The starting design is an antibody Fv set against a PA domain-containing protein from Actinomycetota, with VH supplying most of the interface.

Target sequence: MASQALVGKVGTVITAIRGGERAGEVRLMLGGMAHYYLAYAATAIAAGAQILVINNRGARQIDVEPWPVEEGS

Starting design: VH: EVQLVQSGAEVKKPGSSVKVSCKASGGLFSIRYISWVRQAPGQGLEWMGAILPKYNIINYAQKFQGRVTITADESTSTAYMELSSLRSEDTAVYYCARSYNGTSGLAYWGQGTLVTVSS VL: NFMLTQPHSVSESPGKTVTISCTRSSGSIGSDPVQWYQQRPGSAPTTVIYEDSKRPSGVPDRFSGSIDSSSNSASLTISGLKTEDEADYYCQSSNYFTNELIFGGGTKLTVL

Predicted complex (target, then binder):
Amino acid sequence: MASQALVGKVGTVITAIRGGERAGEVRLMLGGMAHYYLAYAATAIAAGAQILVINNRGARQIDVEPWPVEEGS
Amino acid sequence: EVQLVQSGAEVKKPGSSVKVSCKASGGLFSIRYISWVRQAPGQGLEWMGAILPKYNIINYAQKFQGRVTITADESTSTAYMELSSLRSEDTAVYYCARSYNGTSGLAYWGQGTLVTVSS
Amino acid sequence: NFMLTQPHSVSESPGKTVTISCTRSSGSIGSDPVQWYQQRPGSAPTTVIYEDSKRPSGVPDRFSGSIDSSSNSASLTISGLKTEDEADYYCQSSNYFTNELIFGGGTKLTVL
């Protein structure tokens, strides 16, 4: 059974996500350890941006959306 | 600026339910976690659960699983916490709080809602 | 879940420095970011440290946070103590597997 614990996690884009079904790569820090996933989004997301995991497709593939950062919040 | 305004104090009988509201302003309601934290008189802070409204992602503390229901209404930027089967030990101040990025920390706190459960 | 253990109370004189510890019972303190909250009597908590060592806007730089891997603990340090710093202080971390937030038991700071 695919882990549902990934949904709601915040991570960082490592290889730019191109949009549509053209994956990029994101890093999630889980328990202080880096884990890498193929990531899909509706729109392009640049490397270095933060993302929210919104779905786990399984087989280390996830759907993500941009996660806007607030200074000091 | 982010503000969280909670509903007013309530007095409840054992066995009943209470529903506390938390209206957010200042943006990002739908894409930030809203947590509920309670504090019994003279006691520490206790996390109850959280919701990410846009995606309806909800996490409950194991202690409250089955008694607490957390919901959100994006159209009014309001989160709700309902606690059922109330007992005297549920007497507490209930806070809502909006997180920073992810689920890790709380940035903005509501003013608190006193719920008194008395027989 | 793990526990976060804080001293029940600490006290120190105005102008001095105090350190409040927060020790994690199992797993690494470094697994998830640590926050610190201040709660004055009769008031809602406010955040004084997030993500181990960062200060929200408006929090004085005399508040600082740190992590010590060897003791598996976090610390809140308040220098130049003022009487308005008298409050309860809570550390908080999370369980990354369950997404639960975990609070320490709280520390009453008395400034005398």

Numbering is sequential along each chain, and binder residues are marked VH or VL. All structures and binding effects here are computed, and only experiments could confirm them.

In CDR-H1, VH Ile31 and Arg32 meet the target loop carrying Trp67 and Pro68, while VH Tyr33 lies against target Gly8. CDR-H2 covers the target's strand residues Leu52, Ile54 and Glu65, and CDR-H3 follows the target from Trp67 to Ser73. VL reaches target Lys9, Leu30 and Gly31. Each round makes one swap in the baseline, meaning the best design so far.

Round 1 makes the swap VL F97L in CDR-L3, which is predicted to be advantageous. Phenylalanine and leucine both merely graze Ala5 in a target helix, so the contacts do not explain the gain. VL Leu97 enters the baseline.

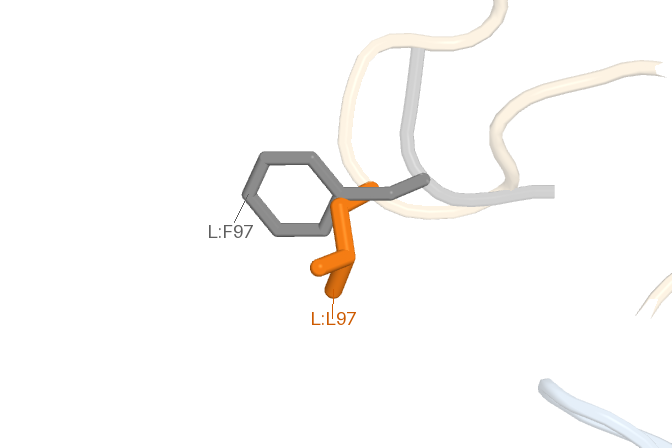
VL F97L, with the old side chain gray and the new one orange; target residues, blue in close-ups, are too distant to be drawn here. The close-ups each come from a single predicted structure, whose polar contacts are dashed; the description keeps to bonds found in a majority of the models.

Round 2 tries VL Y96M next door, and the prediction is severely damaging. The tyrosine rests against target Leu30 and Gly31 while its backbone hydrogen-bonds to target Lys9. With methionine, the complex cannot be modelled reliably. A flexible chain may be a poor substitute for a flat ring here, and the tyrosine stays.

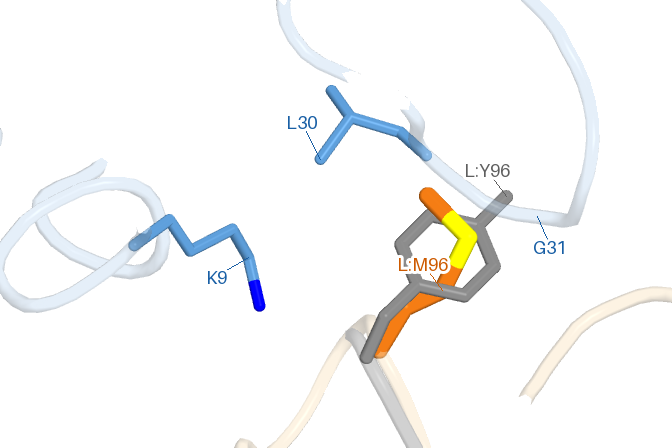
VL Y96M beside target Lys9, Leu30 and Gly31.

In round 3, VH T103E in CDR-H3 is predicted to be advantageous. Threonine has no lasting contact with the target, whereas glutamate just reaches the target strand at Gly8, Lys9 and Val10. Nearby, VH Asn101 gains packing against target Val69 and Glu70. The benefit may owe more to reach than to charge. VH Glu103 is carried forward.

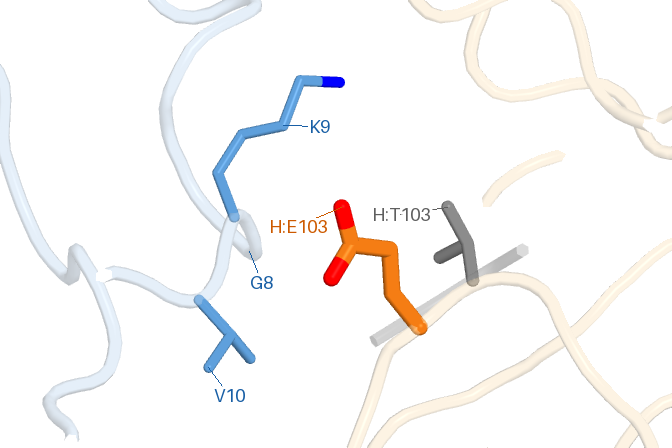
VH T103E with target Gly8, Lys9 and Val10.

Round 4 introduces VH R32T in CDR-H1, with a strongly damaging predicted effect. In this baseline, the arginine lies against target Trp67, hydrogen-bonds to the backbone of target Pro68 and forms a salt bridge with target Glu70. Threonine, short and uncharged, is probably unable to span these partners, and no dependable pose emerges. The swap is dropped.

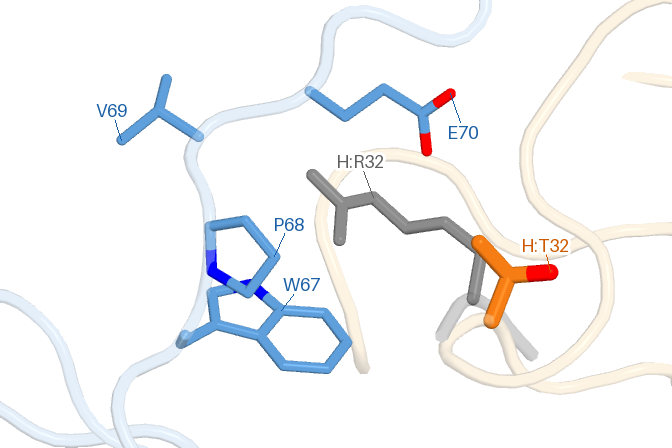
VH R32T and the target loop from Trp67 to Glu70.

For round 5, VH N101R in CDR-H3 is predicted to be highly damaging. Asparagine hydrogen-bonds through its backbone to target Trp67, touches target Val69 and Glu70, and bonds to the latter's backbone. Arginine instead leans on target Gln50 and Trp67 and bonds to the tryptophan's backbone. New links from VH Glu103 to target Lys9 and from VL Ser31 to target Gly31 apparently cannot offset the lost hold on the loop, so asparagine stays.

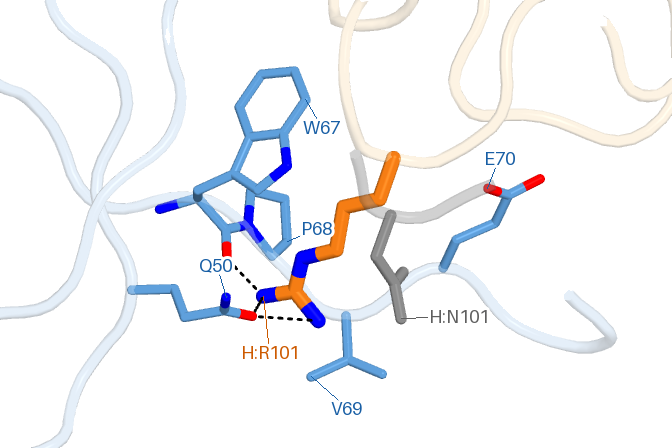
VH N101R among target Gln50, Trp67, Val69 and Glu70.

Round 6 tests VH E103W, which is predicted to be tolerated, with little change either way. Tryptophan settles against target Lys9, which glutamate only brushes. Since a neutral ring does as well as an acid, negative charge seems unnecessary here despite the neighbouring lysine. The baseline keeps glutamate.

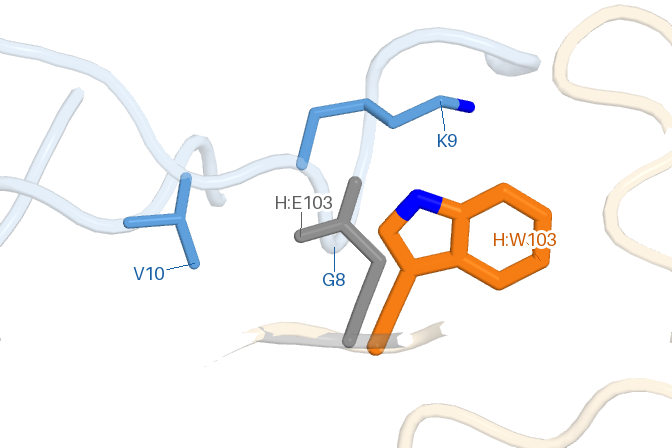
VH E103W next to target Gly8, Lys9 and Val10.

Round 7 brings VH N101F, and the computed effect is damaging. Phenylalanine gives up asparagine's contacts with target Trp67, Val69 and Glu70 and only skims target Gln50. Together with the arginine result, this suggests that a compact polar residue fits this loop better than a large one. The baseline is unchanged.

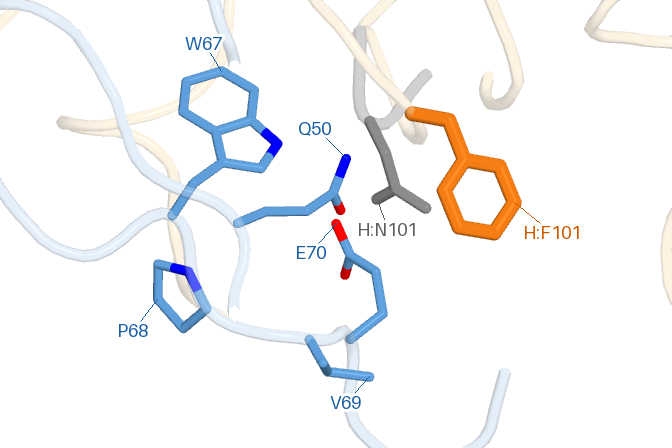
VH N101F with target Gln50 and the stretch from Trp67 to Glu70.

In round 8, VH L52F in CDR-H2 is predicted to be severely damaging. Both side chains touch the target's Leu52 and Trp67, but with phenylalanine the binder shifts, and VH Asn101 loses its hydrogen bonds to target Trp67 and Glu70 along with its packing on the latter. Contacts appear elsewhere, including VH Leu28 against target Glu71 and a salt bridge from VH Glu103 to target Lys9. The ring probably demands more room than the site offers, and the swap is not kept.

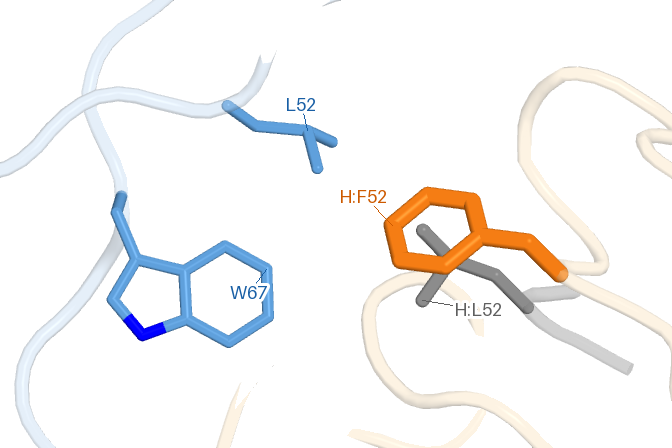
VH L52F against target Leu52 and Trp67.

Round 9 turns to VH Y33Q in CDR-H1, predicted to be strongly damaging. Tyrosine covers target Gly8 and hydrogen-bonds to its backbone, while the glutamine variant has no trustworthy placement on the target. Glycine leaves a strand's backbone exposed, and a flat ring with a hydroxyl plausibly suits that surface better than a flexible amide. Tyrosine is retained.

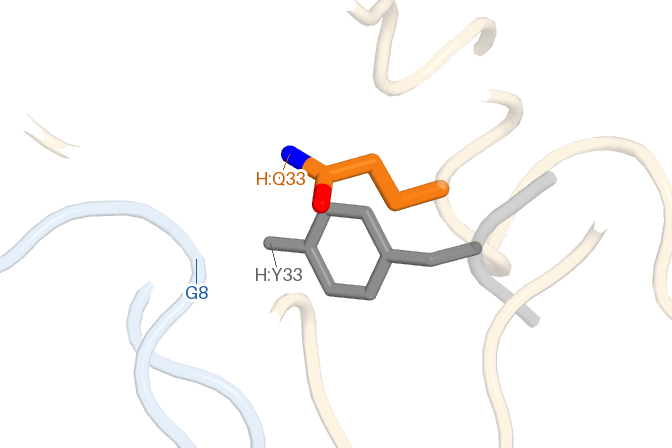
VH Y33Q beside target Gly8.

Round 10 tries VH L52V, and the prediction is strongly advantageous. Valine keeps leucine's contact with target Trp67 but no longer reaches target Leu52. VH Tyr33 now also meets target Trp67, although VH Asn101 stops packing against target Glu70. The order of valine over leucine over phenylalanine suggests that less bulk lets neighbouring residues close around the tryptophan. VH Val52 joins the baseline.

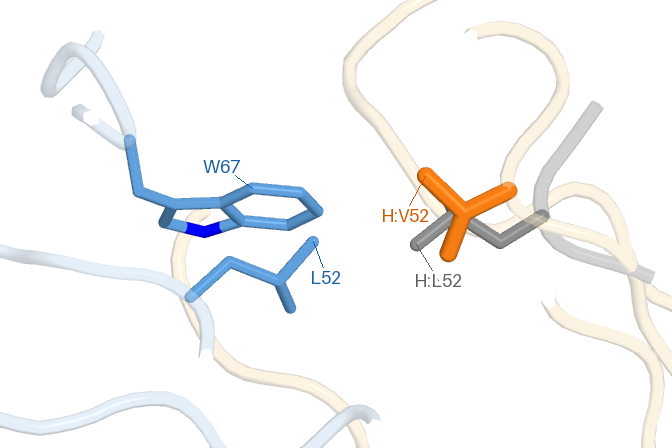
VH L52V with target Leu52 and Trp67.

In round 11, VH R32N is predicted to be highly damaging. Arginine lies along target Trp67 and bonds to the backbone of target Pro68; with asparagine, the binding arrangement becomes uncertain. Asparagine and threonine can both form hydrogen bonds, so polarity alone appears insufficient without arginine's length or charged, planar tip. Arginine stays.

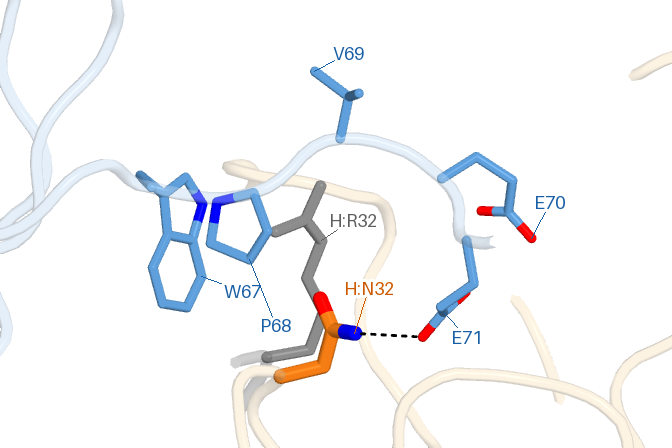
VH R32N and the target loop from Trp67 to Glu71.

Round 12 makes the swap VL Y96F, which is predicted to be tolerated. Phenylalanine preserves the backbone hydrogen bond to target Lys9 and the packing against target Leu30 and Gly31, and it also touches target Met1. The hydroxyl therefore seems dispensable as long as the ring remains. With no clear gain, the baseline keeps tyrosine.

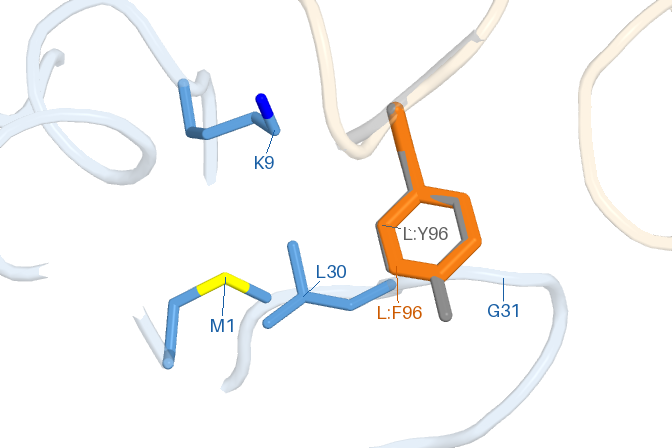
VL Y96F among target Met1, Lys9, Leu30 and Gly31.

Round 13 introduces VH Y55K in CDR-H2, with a damaging predicted effect. Tyrosine lies across target Leu52, Ile54 and Glu65 and hydrogen-bonds to the glutamate. Lysine turns that bond into a salt bridge and still touches target Ile54, but loses target Leu52. The charge pair probably fails to repay the ring's coverage of this hydrophobic patch, and the swap is set aside.

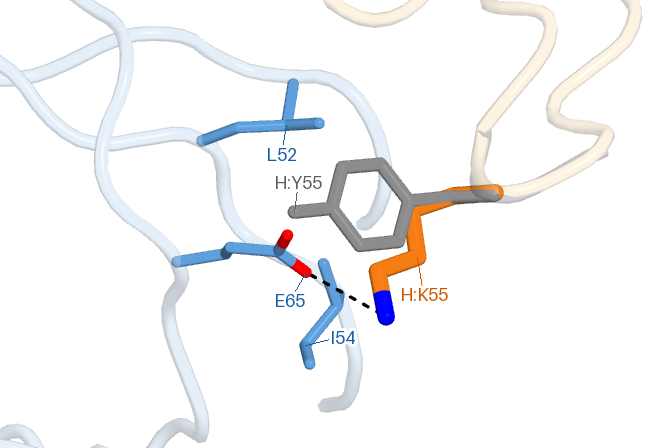
VH Y55K beside target Leu52, Ile54 and Glu65.

For round 14, VL Y96V is predicted to be damaging. Valine keeps the backbone bond to target Lys9 and touches that residue and target Leu30, but falls short of target Gly31. In addition, VH Glu103 loses its packing against target Lys9, and VL Asn99 loses a hydrogen bond to the backbone of target Ala5. The ring may thus help position its neighbours, and it stays.

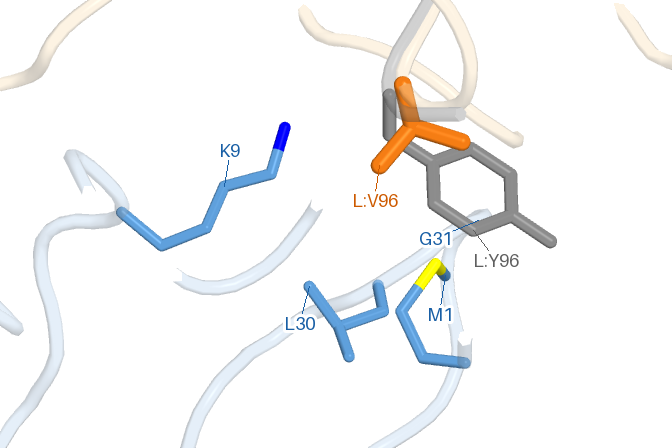
VL Y96V with target Met1, Lys9, Leu30 and Gly31.

Round 15 tests VL L97H, and the prediction is that it is tolerated. In the current baseline, leucine rests on target Met1, whereas histidine only grazes target Ala5. Giving up that contact makes little difference, which suggests that it contributes little. Leucine remains in the baseline.

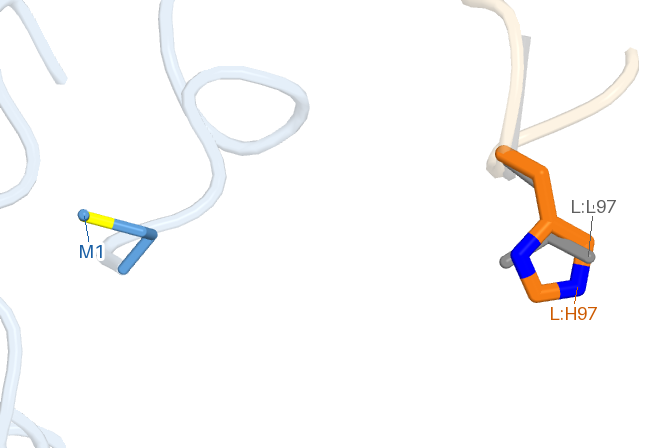
VL L97H near target Met1.

In round 16, VL G30Q in CDR-L1 is predicted to be tolerated, with essentially no change. Glycine and glutamine each make only glancing contact with target Gly32, so the added side chain seems to find neither a partner nor an obstacle. The swap is not carried forward.

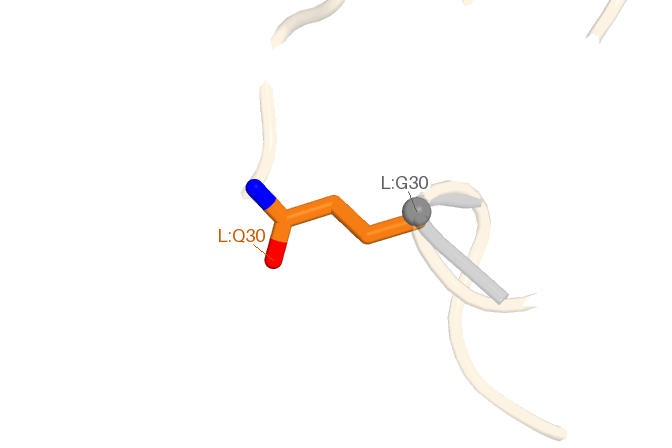
VL G30Q, with no target residue near enough to be drawn.

Round 17 makes the framework swap VL Y50F, whose computed effect is neutral. Removing the hydroxyl removes a hydrogen bond to the backbone of target Ser73, and phenylalanine has no persistent contact of its own. That bond, at the very end of the target chain shown, is presumably worth little. The baseline stands.

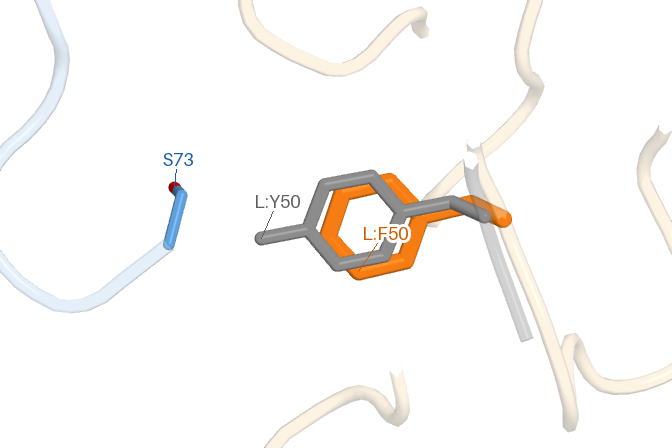
VL Y50F beside target Ser73.

Round 18 tries VL Y96K, which is predicted to be severely damaging. The backbone bond to target Lys9 survives, but the packing against target Leu30 and Gly31 disappears. VL Asn99 also loses its bond to target Ala5, while VH Asn101 regains packing against target Glu70. Lost ring contact is a likely cause, perhaps compounded by a positive charge near the target's lysine. Tyrosine is kept.

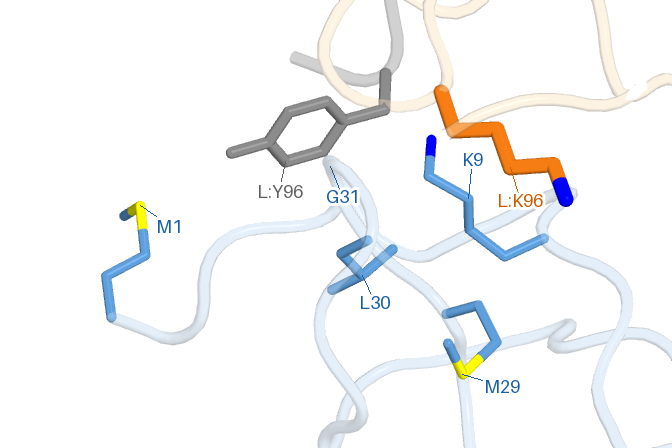
VL Y96K among target Met1, Lys9, Met29, Leu30 and Gly31.

The best design of the series combines VL F97L, VH T103E and VH L52V. Relative to the start, the combination is predicted to be strongly advantageous, and its interface is modelled with confidence.

Final design: VH: EVQLVQSGAEVKKPGSSVKVSCKASGGLFSIRYISWVRQAPGQGLEWMGAIVPKYNIINYAQKFQGRVTITADESTSTAYMELSSLRSEDTAVYYCARSYNGESGLAYWGQGTLVTVSS VL: NFMLTQPHSVSESPGKTVTISCTRSSGSIGSDPVQWYQQRPGSAPTTVIYEDSKRPSGVPDRFSGSIDSSSNSASLTISGLKTEDEADYYCQSSNYLTNELIFGGGTKLTVL

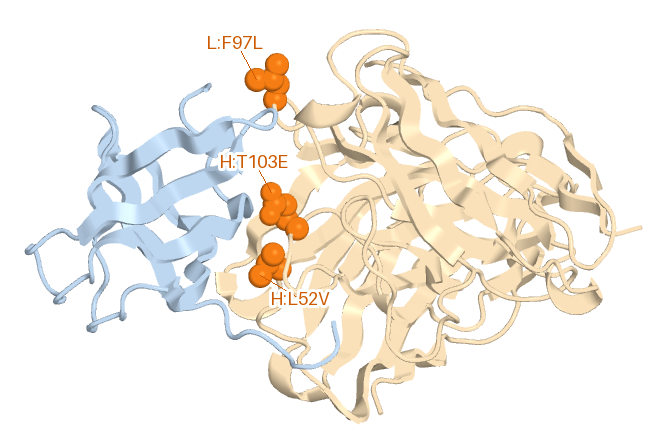
The whole final complex, with the target pale blue, the binder pale orange and the side chains that differ from the start as orange spheres.

The predictions favor a binder that holds both the target loop from Trp67 to Glu70 and the target strand from Gly8 to Val10. On the loop, they call for a long, positively charged arginine at VH 32 and a compact, hydrogen-bonding asparagine at VH 101, with a small hydrophobic valine at VH 52 beside target Trp67. Along the strand, VH 103 appears to benefit from more reach than threonine offers, with glutamate and tryptophan serving about equally.

Aromatic rings are favored at VH 33 over target Gly8, at VH 55 over target Leu52 and Ile54, and at VL 96 against target Leu30 and Gly31, where either tyrosine or phenylalanine serves. The margins look more permissive: VL 30 and VL 50 accept the swaps tried, and VL 97 prefers leucine to phenylalanine but also accepts histidine.

The predictions argue against shortening VH Arg32, adding bulk at VH 52 or VH 101, and replacing those three rings with nonaromatic side chains. They also give no reason to trade a close fit for an extra salt bridge, since several variants gain one and are still predicted to bind less well.